The starting design is a nanobody that sits against a class I SAM-dependent methyltransferase from Exiguobacterium, with CDR1 and CDR2 along a helix and CDR3 reaching across the neighbouring strands to a loop.

Target sequence: MHEQVTKKAARLDSLQRMPAEEVLSYLSLAPDDHVLDLGAGTGYLSLPLAPLVTRVFAADHDQSILDYLETKALKLGLTNVSPLLADFRKLPLANGTIDKTVASISLHEVSPLHDALTEIYRTLKPGGRFLCLELEKQATARGPRVTANEMEQSMRASGFNILEIVHPDSTIANQPVYIIIAKKEA

Starting nanobody: QVQLVESGGGLVQAGGSLRLSCAASGRTSGISRTGWFRQAPGKERDIVAAILLSHGITYYADSVKGRFTISRDNAKNTVYLQMNSLKPEDTAVYYCNARSRFTIDTPAPDSWGQGTQVTVSS

Structure prediction before any mutation:
């Protein structure tokens, strides 16, 4: 047996997170969907997505995390998770190929945010949906955070129509989150 | 595209050994993972073992750990599966698999061999 678990992978796997099913319920997933998980990490959304859809592109900038995610997918018998090493500001995906995009606790790290949102918009099919899940900005927060209002404004500026903004009671890392669901017009 | 040619299957008694080989040709520079899957009659195709090429990480299904060893000869673009202490439950068609890193130029990320029969008699 060979175990190559980085300190980062172990930390990501141990984080308290709201049920993935609760998050994914906002997306109206279909069995023939191609889904992009932007900032897939160790598979919080990618792994629950895989049995529900045709293909999950699990994008991350960290190859070691993607390797770890792939071993988890293999262990679970999931053959439709495709690791994608990518800079979120320039995705190796063609225009209009993705039905649904999710980004969980990943966009607050991207500078400039606009470039990532432009790539999400570009790769989505007309009528495609984008779900953004992020930590709320709090006085005690470490590092940069993007408020729900700032994220909404940035998504609108990138061409998205906002369908819903949710502030659930559930938490990630025992911190409040927001969820924004957006759509690329047909 | 990547082409995969398998060899080494056959009939063996329980407790015996076989070594499977899979030679890859074509656009092999984009391969990110190679491995072996198997399909028993009436069952879905299941992972047996894999090598993730970025860091050489190996994976084994629980049912084969300690008995099977996957290895790769980079110079020959060949992956091997050494199967020891074979059991009747290991009877299946064994398929070589190569996964290419997804790019705009790689619309079909997985390539499969034709399969080779392994039969383990009790």
């Amino acid at each position: 047996m060979h175990e190559q678990v980085t300190k980062k992978a172990a930390r990501l796997d141990s984080l308290q997170r709201m049920p993935a099913e609760e998050v994914l319920s906002y997306l109206s997933l279909a069995p023939d969907d191609h889904v992009l998980d932007l900032g897939a990490g160790t598979g919080y959304l990618s792994l629950p997505l895989a049995p529900l859809v045709t293909r999950v592109f699990a994008a991350d900038h960290d190859q070691s995390i993607l390797d770890y995610l792939e071993t988890k997918a293999l262990k679970l018998g999931l053959t439709n998770v495709s690791p994608l090493l990518a800079d979120f500001r320039k995705l190796p995906l063609a225009n209009g190929t993705i039905d649904k995009t999710v980004a969980s606790i990943s966009l607050h790290e991207v500078s400039p945010l606009h470039d990532a949102l432009t790539e999400i918009y570009r790769t989505l099919k007309p009528g495609g949906r984008f779900l953004c899940l992020e930590l709320e900005k709090q006085a005690t927060a470490r590092g940069p955070r993007v408020t729900a209002n700032e994220m909404e404004q940035s998504m609108r500026a990138s061409g998205f129509n906002i369908l819903e903004i949710v502030h659930p009671d559930s938490t990630i890392a025992n911190q409040p989150v927001y969820i924004i669901i957006a759509k690329k017009e047909a | 595209q990547v082409q995969l040619v398998e060899s080494g299957g056959g009939l063996v008694q329980a407790g015996g050994s076989l070594r499977l080989s899979c030679a890859a040709s074509g656009r092999t520079s984009g391969i990110s993972r190679t491995g072996w899957f198997r399909q028993a009659p009436g069952k879905e195709r299941d992972i047996v073992a894999a090598i993730l090429l970025s860091h050489g990480i190996t994976y084994y299904a629980d049912s084969v750990k300690g008995r099977f060893t996957i290895s790769r000869d980079n110079a020959k673009n060949t992956v091997y599966l050494q199967m020891n202490s074979l059991k009747p439950e290991d009877t299946a068609v064994y398929y070589c698999n190569a996964r290419s890193r997804f790019t705009i130029d790689t619309p079909a990320p997985d390539s499969w061999g034709q399969g080779t029969q392994v039969t383990v008699s009790s």

Numbering runs sequentially along each chain, not by an antibody scheme. The target's helix presents Asp67 to the binder's Ser54 and His55, Glu70 to its Arg33 and Arg99, and Leu74 to its Arg33, Ile47 and Tyr59. All structures and outcomes here are computed predictions, and none has been measured. Each mutant is made from, and compared with, the best design so far, called the reference.

In CDR3, Phe102 rests against the target's Phe57 and Leu93. What does Phe102Pro do?

Result: The modelled interface improves, and this mutant becomes the reference. Pro102 keeps the contact with Phe57 and trades Leu93 for the target's Leu84. Its compact ring may suit this hydrophobic patch while stiffening the loop.

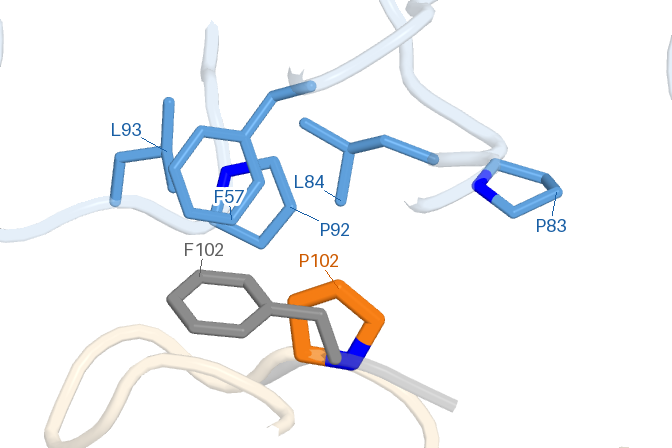
Phe102Pro near target Phe57, Leu84 and Leu93, with the old side chain gray, the new one orange and target residues blue. In every panel, a dashed line is a polar contact in that particular model; the text follows the consensus of the predictions, so the two can differ.

In CDR2, Ile57 lies against the target's Asp67, while Thr58 has no lasting contact. How does Ile57Phe/Thr58Asn fare?

Result: It is far inferior by the score, so the reference stays. No reliable binding pose emerges. The larger ring may crowd the helix, but either mutation could be responsible.

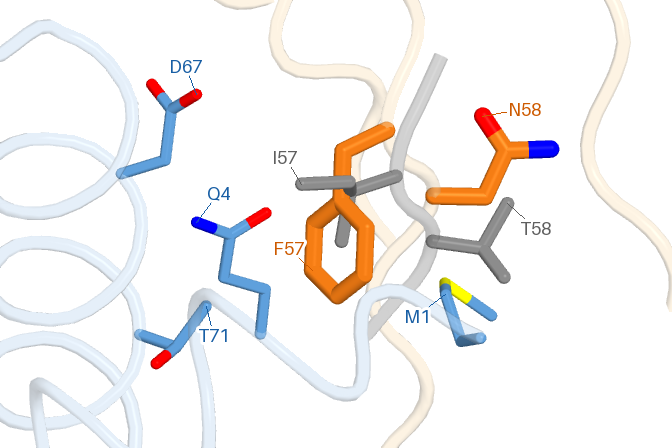
Ile57Phe/Thr58Asn near target Asp67 and Thr71.

The binder's Arg33 and Arg99 both form salt bridges with the target's Glu70, and its Tyr59 covers target Leu74 and Lys75. What follows from Arg33Met/Tyr59Val/Arg99Ser?

Result: Computed binding goes down sharply, and the mutant is dropped. The nanobody cannot be placed with confidence, plausibly because Glu70 loses both positive partners as the aromatic packing also disappears.

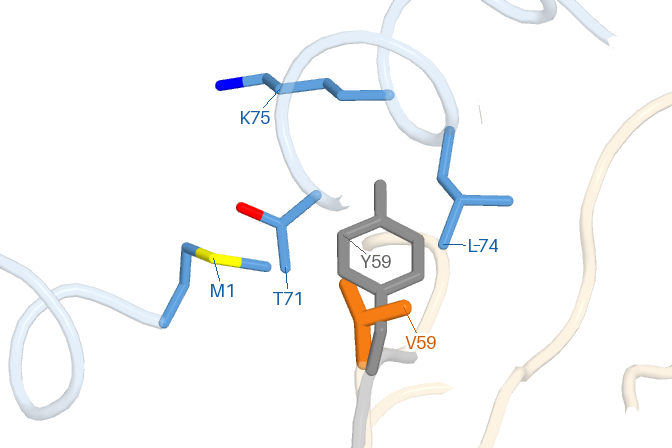
Tyr59Val laid onto the earlier pose, near target Thr71, Leu74 and Lys75.

Pro109 in CDR3 only grazes the target's Arg55. What happens with Pro109Val?

Result: The mutant is predicted to bind much more weakly and is set aside. Val109 makes no persistent contact, so the contacts do not explain the drop; altered loop shape is one possibility.

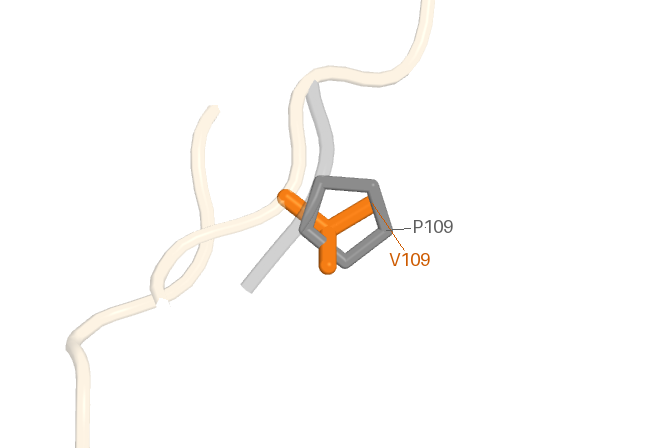
Pro109Val, with the old binder laid onto the new pose and no target residue close enough to draw.

Ala50 in CDR2 brushes the target's Leu74, and Ile104 in CDR3 skims the target loop from Pro92 to Ala94. What about Ala50Thr/Ile104Tyr?

Result: The modelled interface deteriorates badly, and the reference holds. There is no dependable pose to inspect. Both side chains grow, so crowding at either site is possible.

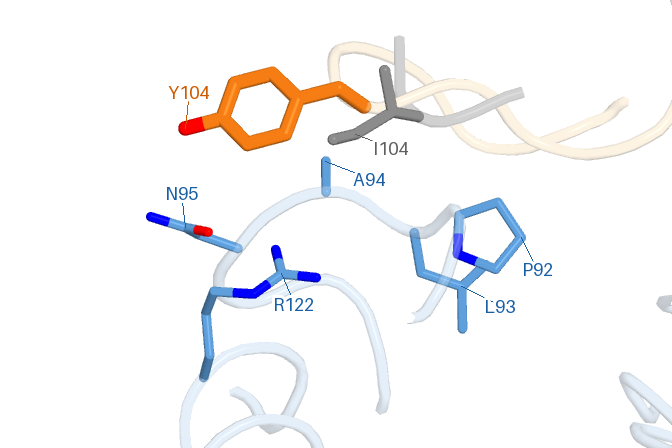
Ile104Tyr near target Pro92, Leu93, Ala94 and Arg122.

Take the same Ile104, lightly touching that loop. What does Ile104Arg bring?

Result: Computed binding goes up, giving a new reference. Arg104 forms a salt bridge with the target's Glu119, hydrogen-bonds to its Leu91 backbone and lies against its Pro92, which apparently outweighs the like charge of target Arg122 nearby. Elsewhere, the binder's Asp110 gains a salt bridge to target Arg55, and Pro102 reaches target Leu93.

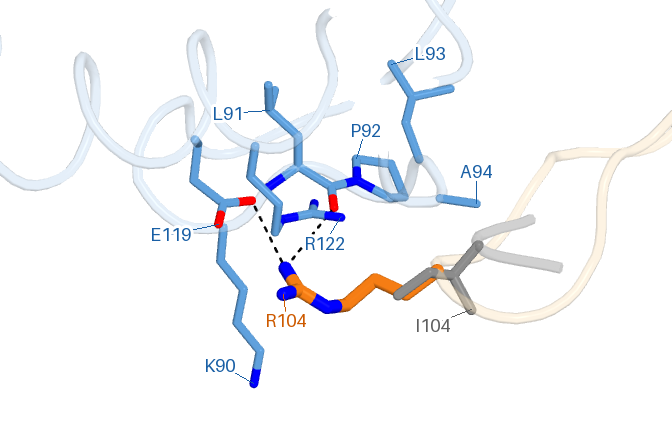
Ile104Arg near target Leu91, Pro92, Glu119 and Arg122.

Neither Ser32 in CDR1 nor Pro109 now has a stable contact with the target. How does Ser32Asn/Pro109Val compare?

Result: It is superior by the score, and both mutations are carried forward. Asn32 just reaches the target's Pro83, while Val109 finds no regular partner. Among other adjustments, the binder's Tyr59 gains a hydrogen bond to the backbone of target Leu74, and Arg99 loses one to target Thr79. Pro109Val alone was harmful earlier, so its effect seems to depend on context, perhaps on Asn32 or Arg104.

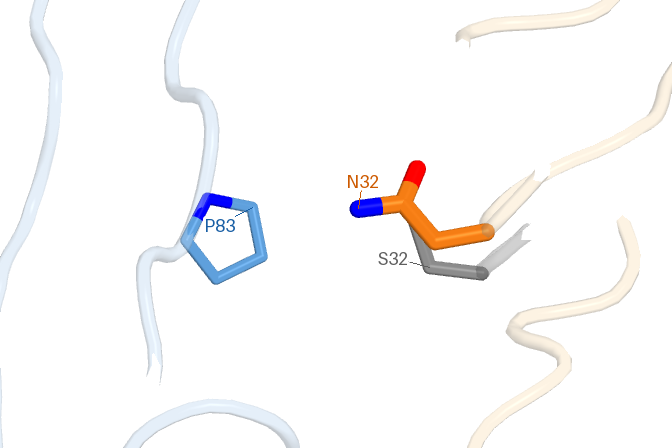
Ser32Asn beside target Pro83.

Gly30 in CDR1 makes no lasting contact, whereas His55 in CDR2 touches the target's Gln63 and hydrogen-bonds to its Asp67. What would you expect of Gly30Arg/His55Ser?

Result: Computed binding is essentially unchanged, and the reference stays. Ser55 keeps the bond to Asp67, and Arg30 does not engage. The hydrogen bond may matter more at position 55 than the ring does.

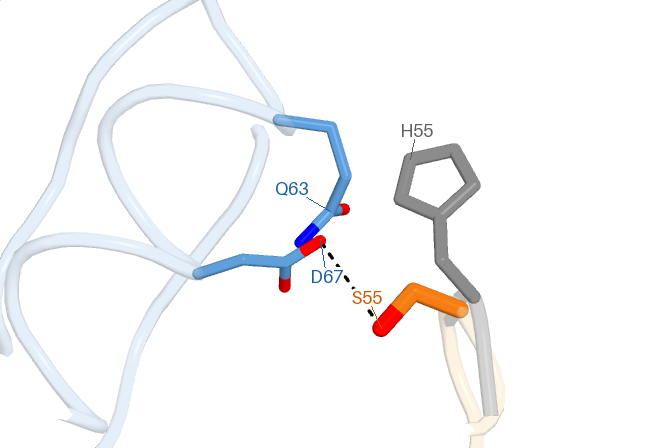
His55Ser near target Gln63 and Asp67.

Arg99 in CDR3 pairs with the target's Glu70, bonds to its Val81 backbone and lies along its Ser82 and Pro83. What does Arg99Leu do?

Result: Predicted binding is far weaker, so arginine stays. Leu99 retains only the Ser82 contact, and the binder's His55 and Tyr59 lose their hydrogen bonds too. A long, positive side chain seems needed to reach helix and strand together.

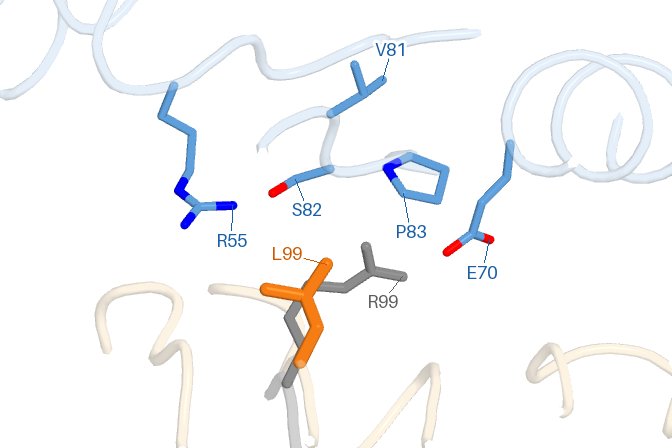
Arg99Leu near target Glu70, Val81, Ser82 and Pro83.

Asp110 in CDR3 forms a salt bridge with the target's Arg55. What comes of lengthening it with Asp110Glu?

Result: The two designs are about level by the score, and the reference is kept. Glu110 only brushes Arg55, which suggests that a nearby negative charge can suffice without a close pairing.

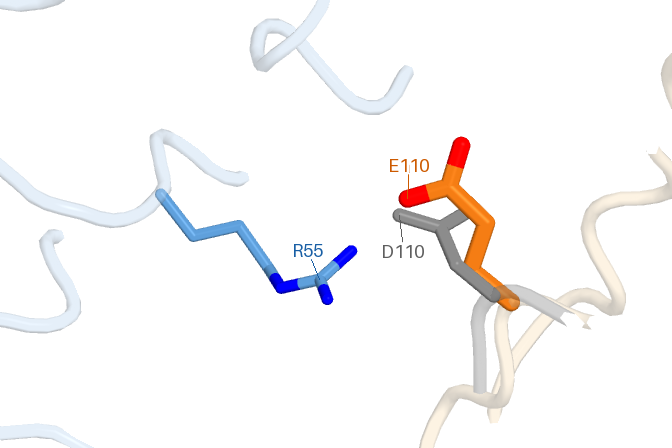
Asp110Glu beside target Arg55.

The binder's Pro102 nestles among target Phe57, Leu84 and Leu93, and its Thr103 skims the target loop around Leu93. How does Pro102Ser/Thr103Val turn out?

Result: The modelled interface deteriorates greatly, and neither mutation is kept. Ser102 hydrogen-bonds to the target backbone at Pro83 and Leu85, and Val103 grazes Leu85. The pose shifts, and binder Arg33 loses its bridge to Glu70. A polar residue may be a poor anchor on this patch, though the serine is not tested alone.

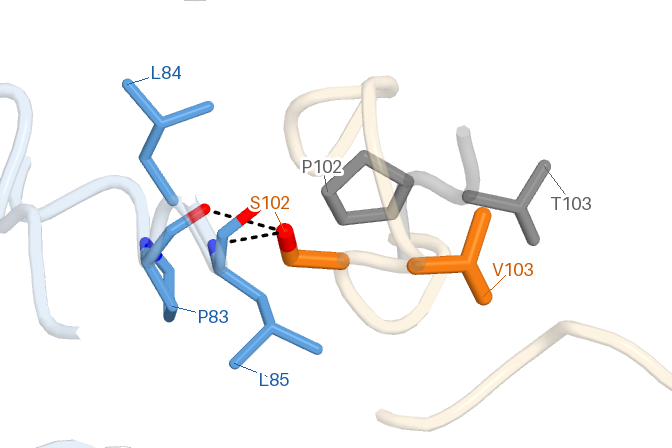
Pro102Ser/Thr103Val near target Pro83, Leu84 and Leu85, with the old binder laid onto the new pose.

The binder's Arg33 holds target Glu70 and the Thr79 backbone, its Ile57 meets Asp67, and its Tyr59 engages Leu74 and Lys75. Where does Arg33Thr/Ile57Thr/Tyr59Glu lead?

Result: Far inferior by the score, this mutant is discarded. It has no trustworthy pose. Removing a positive charge and adding a negative one probably suits the helix's acidic residues poorly, and hydrophobic surface is lost as well.

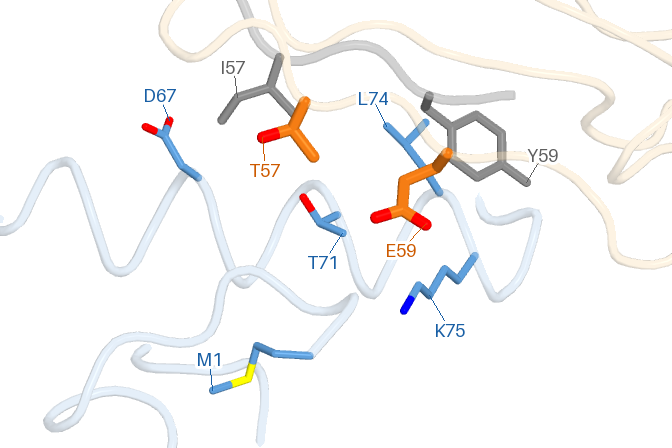
Ile57Thr/Tyr59Glu near target Asp67, Thr71, Leu74 and Lys75.

In CDR3, Arg99 and Arg104 pair with the target's Glu70 and Glu119, respectively. What is the effect of Arg99Glu/Arg104Met?

Result: Computed binding goes down steeply, and both arginines remain. Glu99 finds the target's Arg55 and Ser82 but sits near the like-charged Glu70, while Met104 only grazes the target loop. Binder Ser54 and Tyr59 lose hydrogen bonds. The new salt bridge apparently cannot repay these losses.

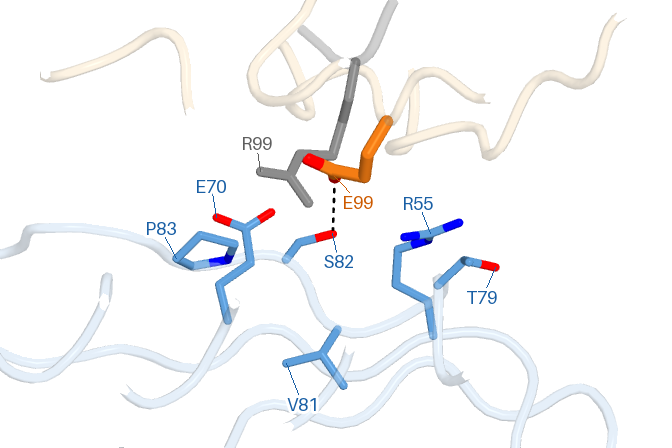
Arg99Glu near target Arg55, Glu70 and Ser82.

Ser54 in CDR2 touches the target's Gln63 and hydrogen-bonds to its Asp67. What about Ser54Leu?

Result: The mutant is predicted to bind more weakly and is not kept. Leu54 still meets Gln63 but has no hydroxyl to offer Asp67, the likely cause of the decline.

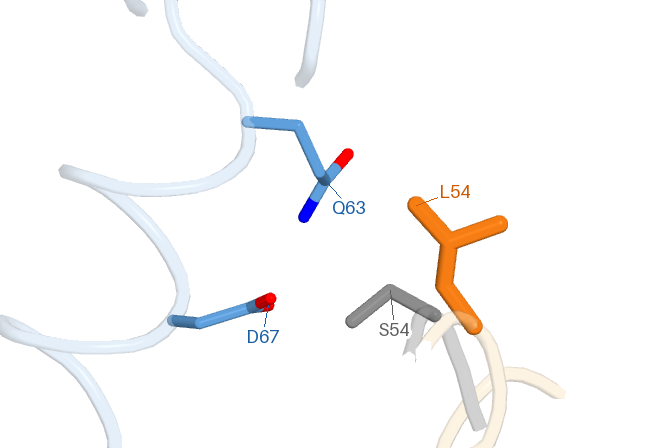
Ser54Leu near target Gln63 and Asp67.

Return to the binder's Asp110, paired with target Arg55. How does Asp110Gly fare?

Result: It is much inferior by the score, leaving the reference in place. Gly110 has no lasting contact, the nanobody shifts, and its Arg33 parts from target Glu70. Unlike glutamate, glycine removes the charge and loosens the backbone, and either could unsettle CDR3.

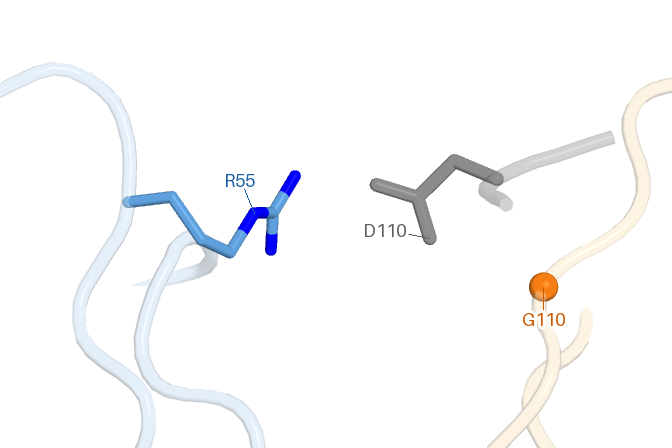
Asp110Gly beside target Arg55.

In CDR3, Ala108 rests on the target's Phe57 and Asp110 pairs with its Arg55, while Gly30 in CDR1 remains unengaged. What does Gly30Arg/Ala108Glu/Asp110Glu do?

Result: This mutant is predicted to bind more tightly and becomes the reference. Glu108 keeps the Phe57 contact, hydrogen-bonds to target Ser82 and joins Glu110 in bridging to Arg55. Arg30 has no steady partner. The new contacts point toward Glu108, but no mutant isolates it.

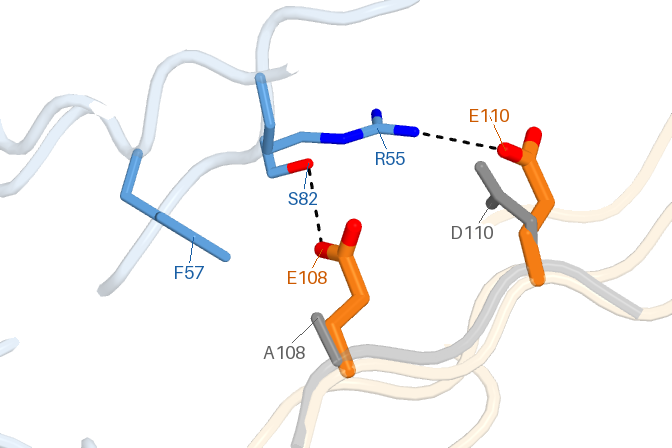
Ala108Glu/Asp110Glu near target Arg55, Phe57 and Ser82.

The binder's Thr103 skims the target loop, its Arg104 pairs with Glu119, and its Glu108 engages Arg55, Phe57 and Ser82. What follows from Thr103Ile/Arg104Tyr/Glu108Asp?

Result: The modelled interface deteriorates markedly, and the reference stands. Asp108 keeps the same partners, Ile103 has no stable contact, and Tyr104 lies on target Leu93 and Ala94. Losing the Glu119 bridge is a plausible cause, although all three mutations may contribute.

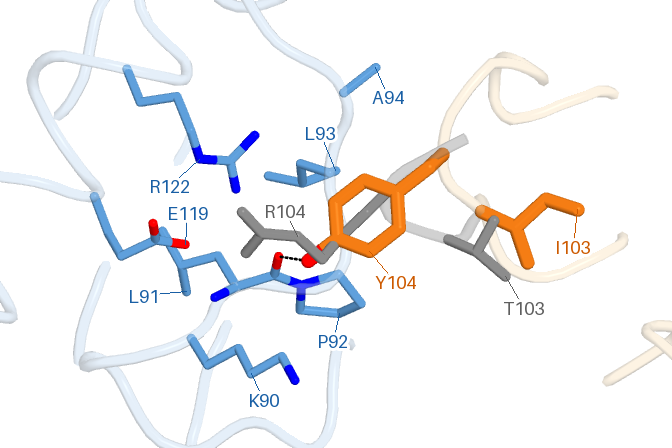
Thr103Ile/Arg104Tyr near target Leu93, Ala94 and Glu119.

The binder's Arg104 and Glu110 form salt bridges with target Glu119 and Arg55, respectively. How does Arg104Pro/Glu110Tyr compare?

Result: Computed binding goes down, and the mutant is set aside. Pro104 meets the target's Pro92, while Tyr110 lies against Arg55 and hydrogen-bonds to target Ser82. These contacts seem to compensate only partly for the lost charge pairs.

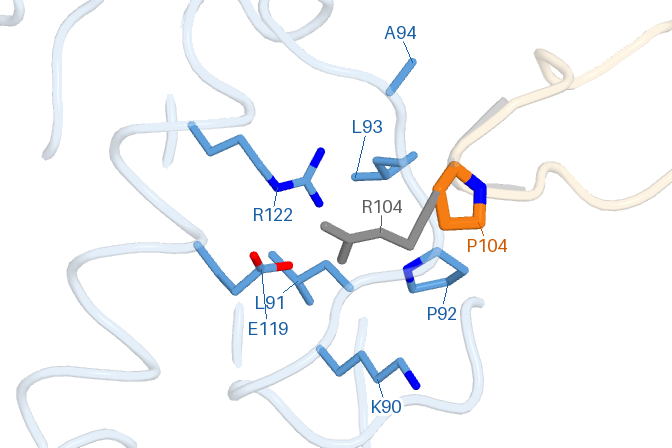
Arg104Pro near target Pro92, Glu119 and Arg122.

The best design therefore carries Gly30Arg/Ser32Asn/Phe102Pro/Ile104Arg/Ala108Glu/Pro109Val/Asp110Glu. It is far superior to the start by the score, and its interface is predicted with confidence.

Final nanobody: QVQLVESGGGLVQAGGSLRLSCAASGRTSRINRTGWFRQAPGKERDIVAAILLSHGITYYADSVKGRFTISRDNAKNTVYLQMNSLKPEDTAVYYCNARSRPTRDTPEVESWGQGTQVTVSS

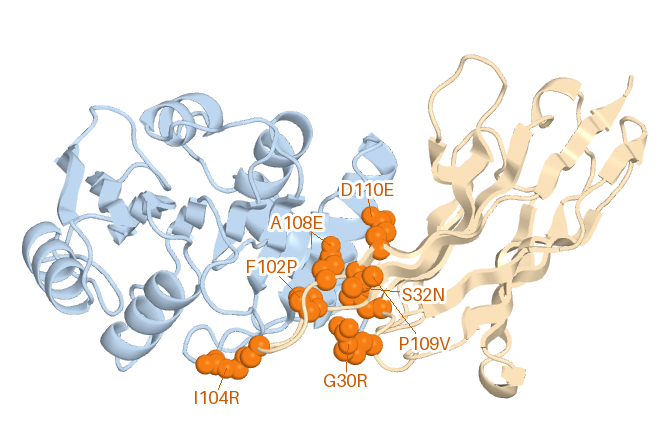
The final complex, with the target pale blue, the binder pale orange and side chains that differ from the start as orange spheres.

So what does this target want from a binder? The predictions favor matched charges: arginines at binder positions 33 and 99 for target Glu70, arginine at 104 for Glu119, and acidic residues at 108 and 110 for Arg55. Single mutations support this at 99, 104 and 110, where aspartate and glutamate do about equally well. Along the helix, they favor hydrogen-bond donors at binder 54 and 55 for target Asp67, with Ile57 alongside and Tyr59 over target Leu74 and Lys75. At binder 102, compact, nonpolar proline suits the patch around target Leu84 and Leu93.

The predictions disfavor leucine in place of the binder's Ser54 or Arg99, and glycine at 110. Less certainly, since these came with other mutations, they also disfavor acids at 59 or 99, serine at 102, and aromatic rings at 57 or 104.